# A minibinder against archease: reading the interface

The binder covers an exposed helix of archease, a protein from Methanobacteriaceae, and reaches the strands and loops beside it. Along this helix, acidic side chains surround a patch of nonpolar surface. The binder, a 78-residue miniprotein, meets it with β-strands and their connecting loops.

Target sequence: MKNENKTYEYFDVTADIGICAYGKTIEKSFQNAALATFEIITDIKDVKPKLEKQIKIQSEDLQALLYDWITELIILLEAEQFISKEYILKITKVDKGYELEATLNGELYDTMIHSYKTEVKAITYHKMEIKKDGCGYKLQFILDL

Starting binder: MKLRIYIVPYKRDDDDKPPFQYKRLGTIKFETDDLEEAKKKVEEIAEELEKEGIKYFILLIANNPETGKLVYKLKKKN

Backbone model:
């Protein structure tokens, strides 16, 4: 696969938006999925890594983990007004599926600094795929706008 | 309709000004056919926190577990 230079790209779906996120590791692909999601919401270049948060997620499989990962970031934005910019991720296979530990660096959403582009309501399972090849990982998913 | 529920209660000690001093109290995740069950759970948590004199913020998210789409969202605080 010749997508090693891309972090993410978008594809159109009616009323919603599709994302393909790439990475040489599963962790990098999850990071890029988060960046792609936040770029829909605001201009991520204007977000500074001023505050740190730590999260831990456990899910039954990798698709559920991707769903719960993006859902957690949406919850942080909704509940705490936190936009993450930089990530230290570790994804580990465990007895009950997979565990994701993350250190997130970002800042609070501030209407004086950050644009508001589009609301993301949820990640969906529609057309969700996680593929691995010799070049790395590709995550495909659709966000409900 | 079958729903996947996330209830995320927070302790707050501010008046909603940044930087927020929110302490996450946990995440409750379950499935139900009855949205009113999820709403009642939020009210129960709120009542318990009020009895302890705790300022709170509770987020309820209900998603369709097959599609993942948002069905209902509720924010409750004192």
């Amino acid at each position: 696969m010749k997508n090693e230079n891309k972090t993410y790209e978008y594809f159109d779906v009616t009323a919603d938006i599709g994302i393909c996120a790439y990475g040489k590791t599963i962790e990098k692909s999850f990071q890029n999925a988060a960046l792609a999601t936040f770029e829909i919401i605001t201009d991520i270049k204007d977000v500074k890594p001023k505050l740190e948060k730590q999260i831990k997620i456990q899910s039954e499989d990798l698709q559920a983990l991707l769903y719960d990962w993006i859902t957690e970031l949406i919850i942080l934005l909704e509940a705490e007004q936190f936009i993450s910019k930089e990530y230290i991720l570790k994804i580990t296979k465990v007895d009950k599926g997979y565990e994701l530990e993350a250190t997130l660096n970002g800042e609070l959403y501030d209407t004086m600094i950050h644009s508001y582009k589009t609301e993301v309501k949820a990640i969906t399972y529609h057309k969700m795929e996680i593929k691995k090849d010799g070049c790395g990982y590709k995550l495909q998913f659709i966000l409900d706008l | 309709m079958k729903l996947r529920i996330y209830i995320v209660p927070y302790k707050r000690d501010d008046d909603d000004k940044p930087p927020f001093q929110y302490k996450r109290l946990g995440t409750i995740k379950f499935e139900t056919d009855d949205l009113e069950e999820a709403k009642k759970k939020v009210e129960e948590i709120a009542e318990e926190l009020e009895k302890e004199g705790i300022k709170y913020f509770i987020l309820l998210i209900a998603n369709n577990p097959e599609t993942g789409k948002l069905v209902y969202k509720l924010k409750k605080k004192n």

All structures and binding changes here come from a computational model, not from measurement. Each step modifies the running best and is compared with it, and only substitutions from a step predicted to be helpful are carried forward.

## 1. L59S + G68W

Binder L59, in strand 3, rests against I75 and E78 of the target helix. G68, in the following loop, hydrogen-bonds through its backbone to target Y67.

The pair is predicted to be very harmful, and the model cannot place the binder reliably. Serine gives up nonpolar surface, while tryptophan may crowd a loop that needs glycine's flexibility. Either could be responsible.

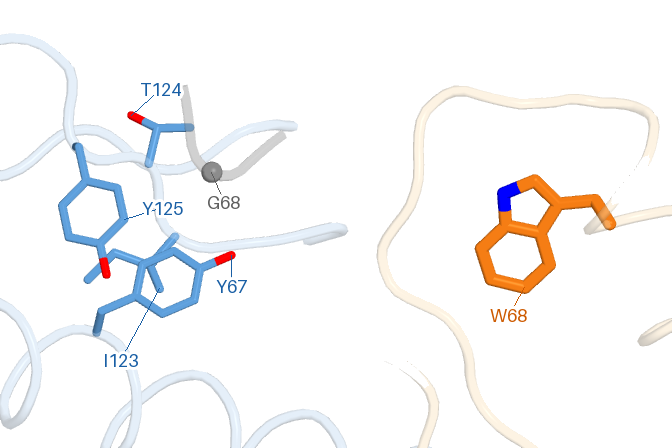
G68W near target Y67, I123, T124 and Y125, with the variant laid onto the earlier pose (old side chain gray, new orange, target residues blue). Dashes in these pictures mark polar contacts in a single prediction; a bond that most other predictions lack is treated as absent in the text.

## 2. K23E + L74E

Neither K23, in a binder loop, nor L74, in strand 4, keeps a steady contact with the target.

The prediction is that the pair is helpful, and it becomes the running best. Neither glutamate gains a steady contact, so the interface does not explain the benefit. An indirect effect on the binder's own structure is possible, but neither substitution can be credited alone.

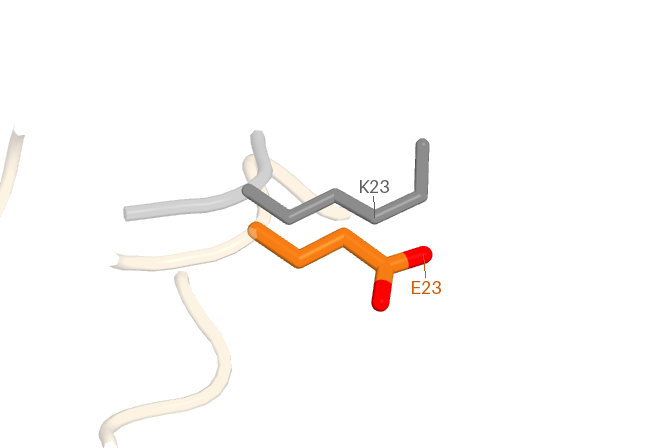
K23E, with no target residue near enough to draw.

## 3. Y10F + K73Y

Binder loop residue Y10 lies against target A79 and E80 and hydrogen-bonds to E80. K73, in strand 4, leans on target E78 and forms salt bridges with E78 and E119.

Together these are predicted to be very harmful, leaving the binding arrangement uncertain. Both remove a polar partner of a target carboxylate, and this step cannot separate their effects.

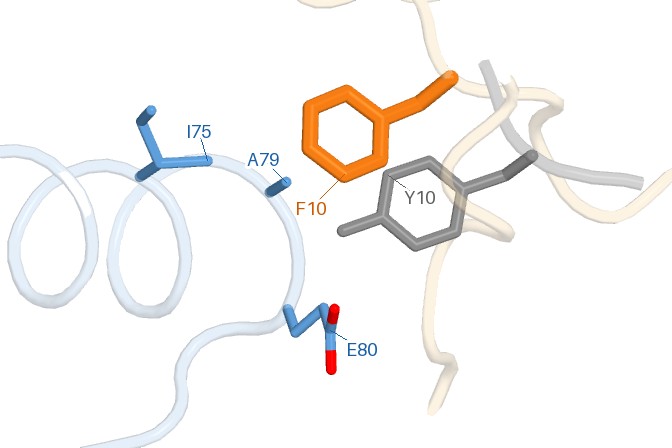
Y10F beside target I75, A79 and E80.

## 4. Y10F

Here only binder Y10 changes, at its contact with A79 and E80 at the end of the target helix.

This alone is predicted to be very harmful, and no dependable complex emerges. Phenylalanine keeps the ring and lacks only the hydroxyl, which suggests that the hydrogen bond to E80 helps to anchor the binder.

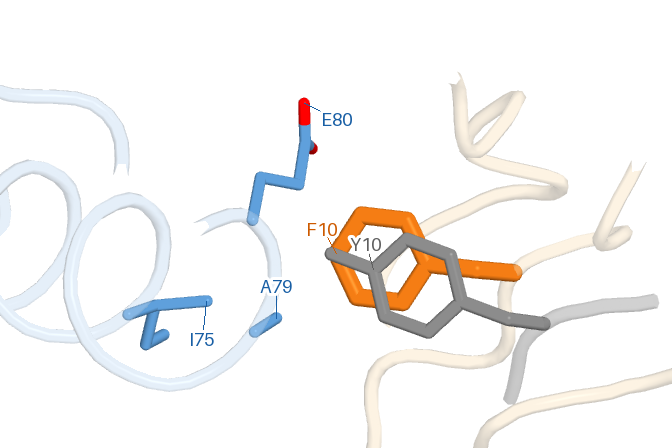
Y10F on its own, with target I75, A79 and E80.

## 5. F20L + R24S

Both positions lie in a binder loop. F20 grazes target L51, K53, E80 and L108, while R24 forms a salt bridge with target E72.

The model predicts a very harmful effect. L20 only brushes target Q81 and L108, S24 holds no steady contact, and binder L70 leaves target K121. Losing the charge pair is a plausible cause, though the smaller side chain at position 20 may contribute.

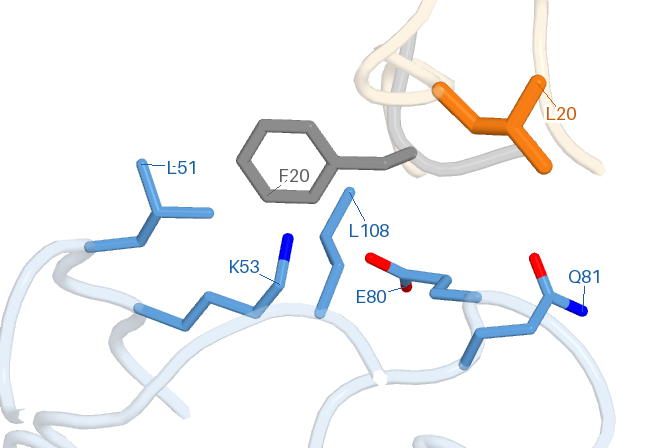
F20L among target L51, K53, E80, Q81 and L108.

## 6. N63R

N63, in binder strand 3, hydrogen-bonds to Y67 of the target helix.

Arginine here is predicted to be very harmful. Yet it lies against and hydrogen-bonds to both Y67 and T71, and binder K69 gains a salt bridge with target D144, although binder L59 loses target E78. These contacts do not readily explain the result; perhaps the site suits a compact polar residue.

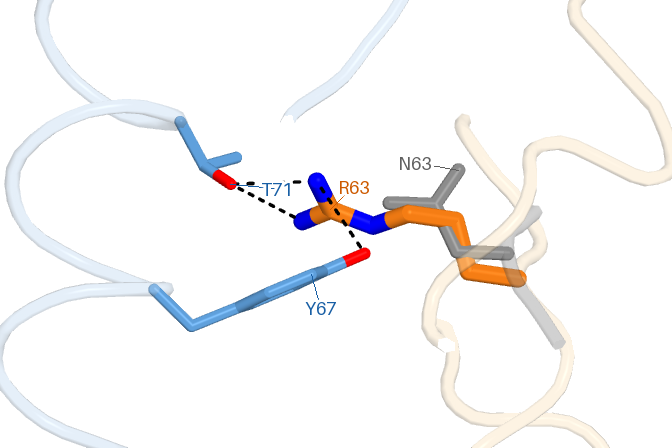
N63R with target Y67 and T71.

## 7. P18T + T67I

Binder loop residue P18 only skims target L108. T67, in another loop, makes a backbone-to-backbone hydrogen bond with target Y125.

The combination is predicted to be very harmful, and the binder's placement becomes unreliable. Isoleucine could in principle keep the backbone bond, so a change in the shape of either loop is a possible cause.

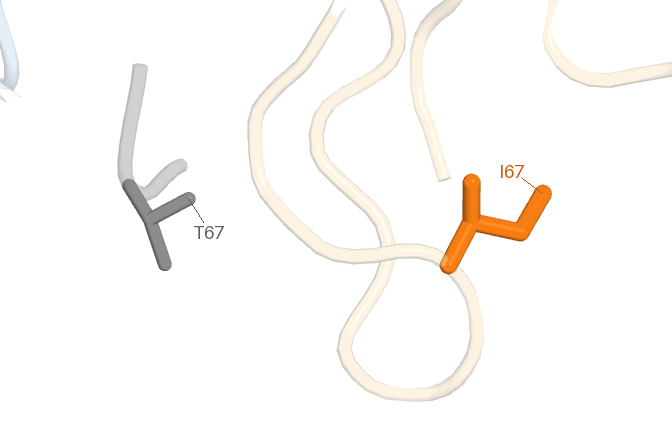
T67I laid onto the earlier pose, with no target residue close enough to draw.

## 8. K29L

In the running best, K29 of binder strand 2 forms a salt bridge with target D68 and hydrogen-bonds to the backbone of target Q58.

Leucine is predicted to be harmful. It makes no steady contact, and the binder adopts a different pose. Lysine's amino group, at the tip of a flexible chain, probably fixes this edge of the interface in a way that a hydrocarbon cannot.

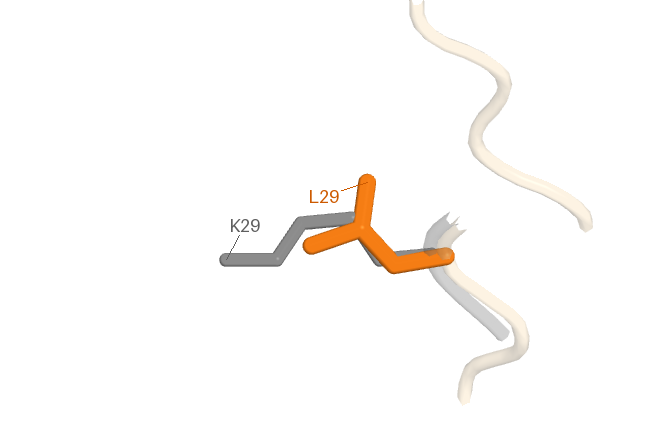
K29L, with the old binder laid onto the new pose and no target residue within drawing range.

## 9. K73Y

This step isolates the strand 4 substitution from step 3. Binder K73 lies along target E78 and pairs with both E78 and E119.

By itself it is predicted to be very harmful, with no trustworthy pose. A bulky, neutral ring is presumably a poor replacement for a cation between carboxylates. Each half of step 3 is therefore damaging on its own in the model.

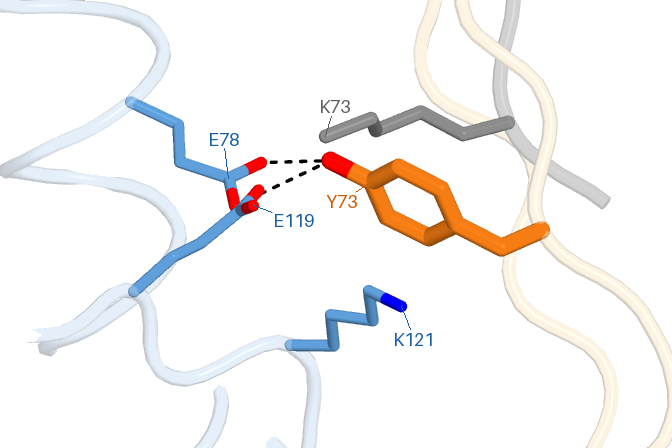
K73Y near target E78, E119 and K121.

## 10. V8L + K69H

V8, in binder strand 1, touches target I75. Loop residue K69 forms a salt bridge with target D16 and rests against target D144.

This pair is predicted to be harmless, leaving the running best unchanged. L8 still meets I75, while H69 lies against target T124 and hydrogen-bonds to D144. Binder L70 loses target K121. The new contacts may compensate for the old, and the D16 salt bridge appears dispensable.

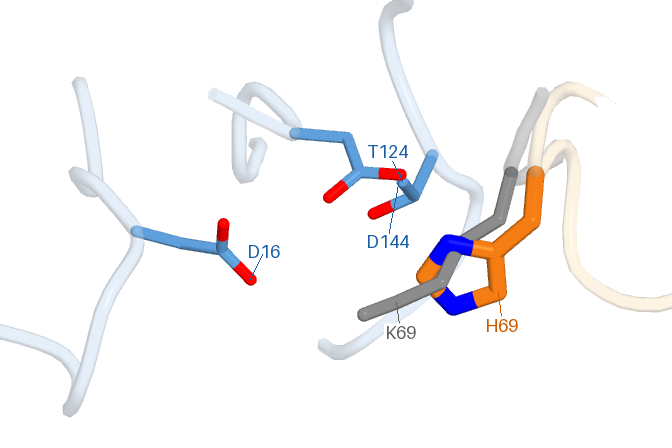
K69H with target D16, T124 and D144.

## 11. P18Q + K29F

Binder P18 makes glancing contact with target L108 from its loop. K29, in strand 2, links target D68 and the Q58 backbone.

A very harmful effect is predicted, and the model settles on no reliable complex. Phenylalanine, like leucine in step 8, cannot supply lysine's polar bonds, although losing the proline may add to the damage.

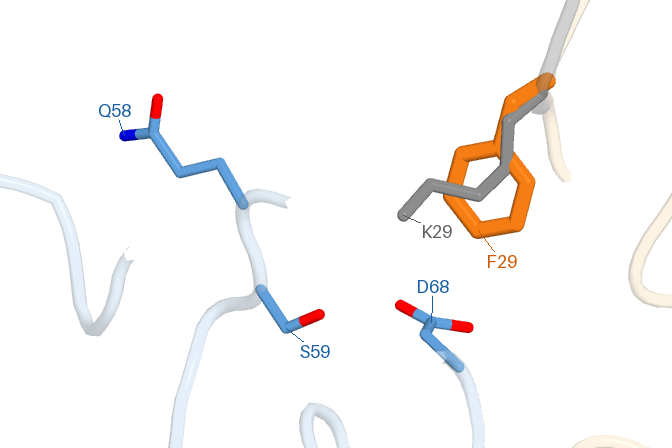
K29F laid onto the earlier pose, near target Q58, S59 and D68.

## 12. P19I

In the running best, binder loop residue P19 sits against target E80.

Isoleucine is predicted to be very helpful, and this variant becomes the running best. I19 itself only grazes target A79, but the pose shifts. Binder R4 gains contact with target Y67, and binder F57 with target I75 and E78. Meanwhile, binder V8, Y10 and L59 lose their packing against I75, A79 and E78, respectively. Removing proline's backbone constraint may let the binder seat itself better on the helix.

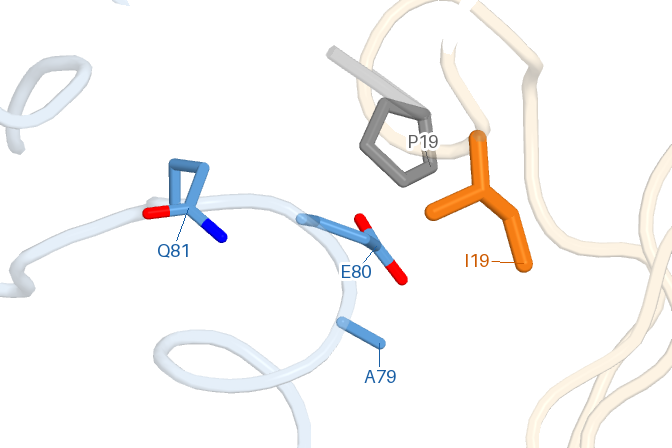
P19I beside target A79, E80 and Q81.

## 13. N63L

Binder N63, in strand 3, now nestles against target Y67 and Y125 while still hydrogen-bonding to Y67.

The substitution is predicted to be very harmful. Leucine touches Y67 without the hydrogen bond, and the pose shifts. Binder Y10 and I61 regain target A79 and I75, but F57 loses I75 and E78, and G68 loses its backbone bond to Y125. Taken with step 6, this suggests that both asparagine's size and its polarity matter.

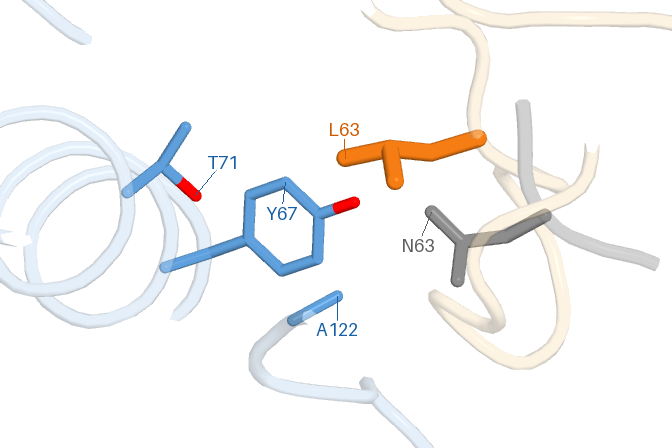
N63L with target Y67, T71 and A122, the old binder laid onto the new pose.

## 14. Y6R

Y6, in binder strand 1, hydrogen-bonds to target D68 and covers target T71 and I75.

The change is predicted to be harmful. R6 keeps contact with I75 and forms a salt bridge with target E72, and binder R4 gains a hydrogen bond to target Y125. However, binder R4, R24 and K29 lose their links to target E60, E80 and the Q58 backbone, respectively. A new charge pair apparently cannot replace tyrosine's combination of packing and hydrogen bonding.

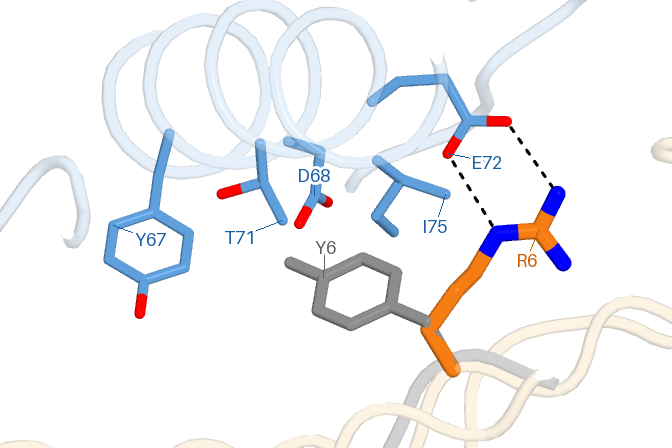
Y6R against target Y67, D68, T71, E72 and I75.

## 15. K29R + F57I

Binder K29, in strand 2, contacts target D68 and the Q58 backbone. F57, in strand 3, spreads across target I75, E78 and A79.

The model predicts that the pair is very harmful. Neither new residue holds a steady contact, the pose shifts, and binder L70 leaves target K121. Arginine keeps the charge without keeping the salt bridge, but the loss of the aromatic ring could equally be responsible.

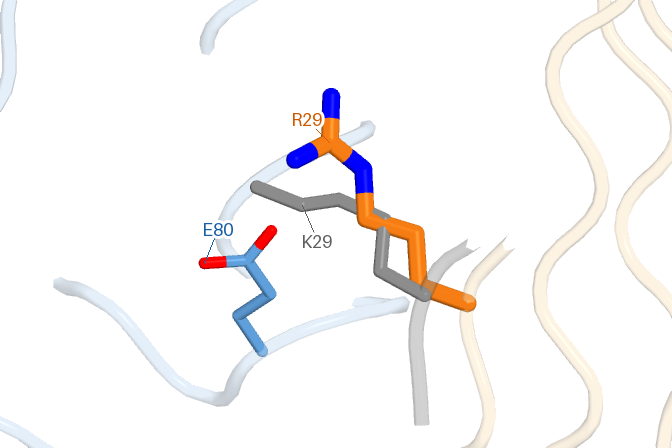
K29R with target E80, the old binder laid onto the new pose.

## 16. K29G

This substitution removes the strand 2 side chain with which binder K29 reaches target D68 and Q58.

It is predicted to be very harmful. Glycine has no steady contact and the pose shifts, costing binder Y10 its packing against target E80 and R24 its salt bridge there. Lysine seems to help orient the whole binder, and glycine may also weaken the strand.

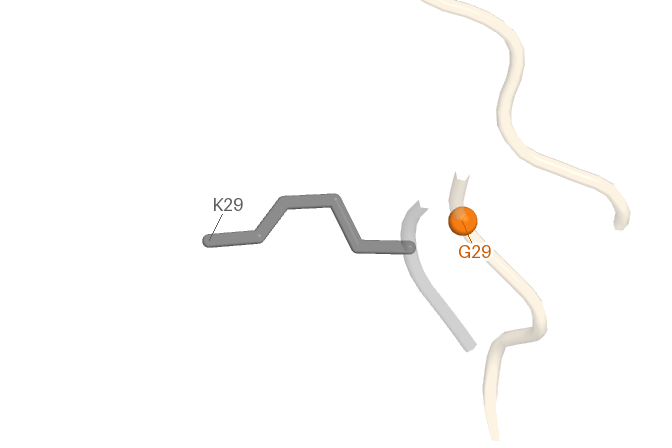
K29G, with the old binder laid onto the new pose and no target residue near enough to show.

## 17. Y6D

From strand 1, binder Y6 lies over target T71 and I75 and hydrogen-bonds to target D68.

Aspartate is predicted to be very harmful, and the complex cannot be modelled with confidence. It removes the ring and brings negative charge near target D68 and E72. Repulsion may explain why it fares worse than arginine.

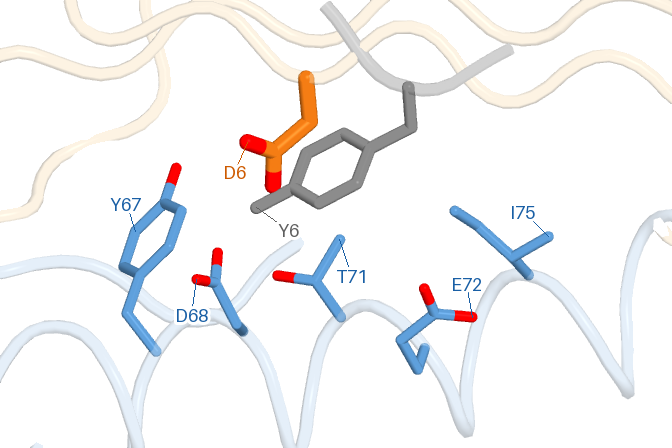
Y6D laid onto the earlier pose, near target Y67, D68, T71, E72 and I75.

## 18. L59F

In the running best, L59 of binder strand 3 touches target I75.

Phenylalanine is predicted to be harmless but brings no gain, so leucine stays. F59 reaches both I75 and E78, while binder F57 loses those contacts and K75 loses its salt bridge with E78. The new ring seems to take over surface that its neighbour already covered.

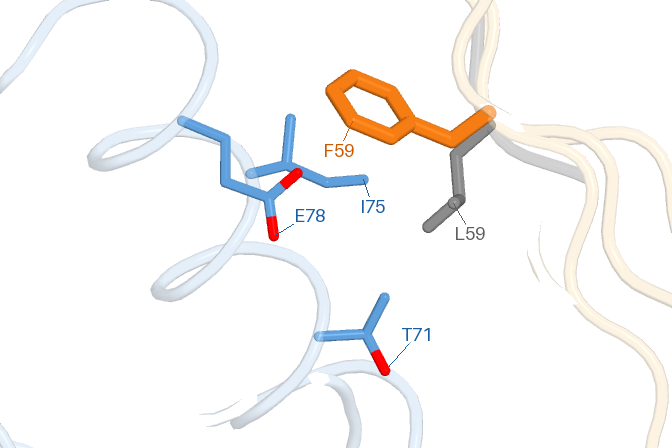
L59F with target T71, I75 and E78.

## 19. F57I

Here binder F57, which spans target I75, E78 and A79 from strand 3, changes alone.

The predicted effect is very harmful. Isoleucine reaches only A79, binder R24 loses its salt bridge with target E80, and L70 leaves target K121. The smaller, branched side chain probably cannot cover the patch. This substitution could by itself account for step 15, leaving the effect of K29R unresolved.

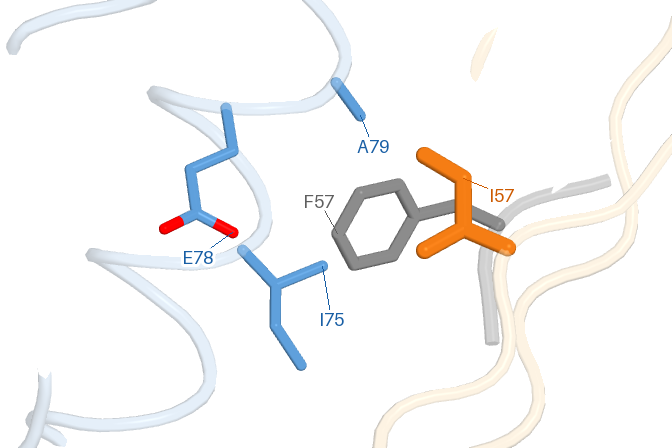
F57I beside target I75, E78 and A79.

## What archease asks of a binder

The best design is that of step 12, carrying P19I + K23E + L74E. It is predicted to bind far better than the starting design, through a confidently modelled interface.

Final binder: MKLRIYIVPYKRDDDDKPIFQYERLGTIKFETDDLEEAKKKVEEIAEELEKEGIKYFILLIANNPETGKLVYKEKKKN

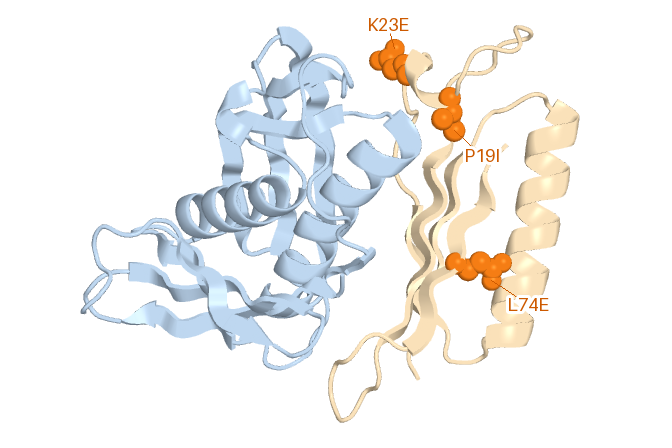
The final complex, with the target pale blue, the binder pale orange and the side chains that differ from the start as orange spheres.

The predictions favor nonpolar cover over the target helix around I75 and A79: an aromatic ring at binder position 57, supported by leucine or phenylalanine at 59. They also favor tyrosines at binder positions 6 and 10, which combine packing with hydrogen bonds to target D68 and E80, and a compact asparagine at 63 against target Y67.

Around this centre, the favored design pairs positive side chains with the target's acids. Binder K29 meets D68 and K73 meets E78, and each is predicted to suffer when replaced alone. Binder R4, R24 and K75 add salt bridges whose separate value is untested, while the G68 backbone bonds to target Y125 and H126.

The predictions argue against stripping these polar groups, shrinking F57 or placing an acid at position 6, and extra contacts alone do not ensure a gain. The improvements come from positions with little or no final contact with the target, notably isoleucine for proline at 19. The model thus favors keeping the anchoring side chains and adjusting the scaffold around them.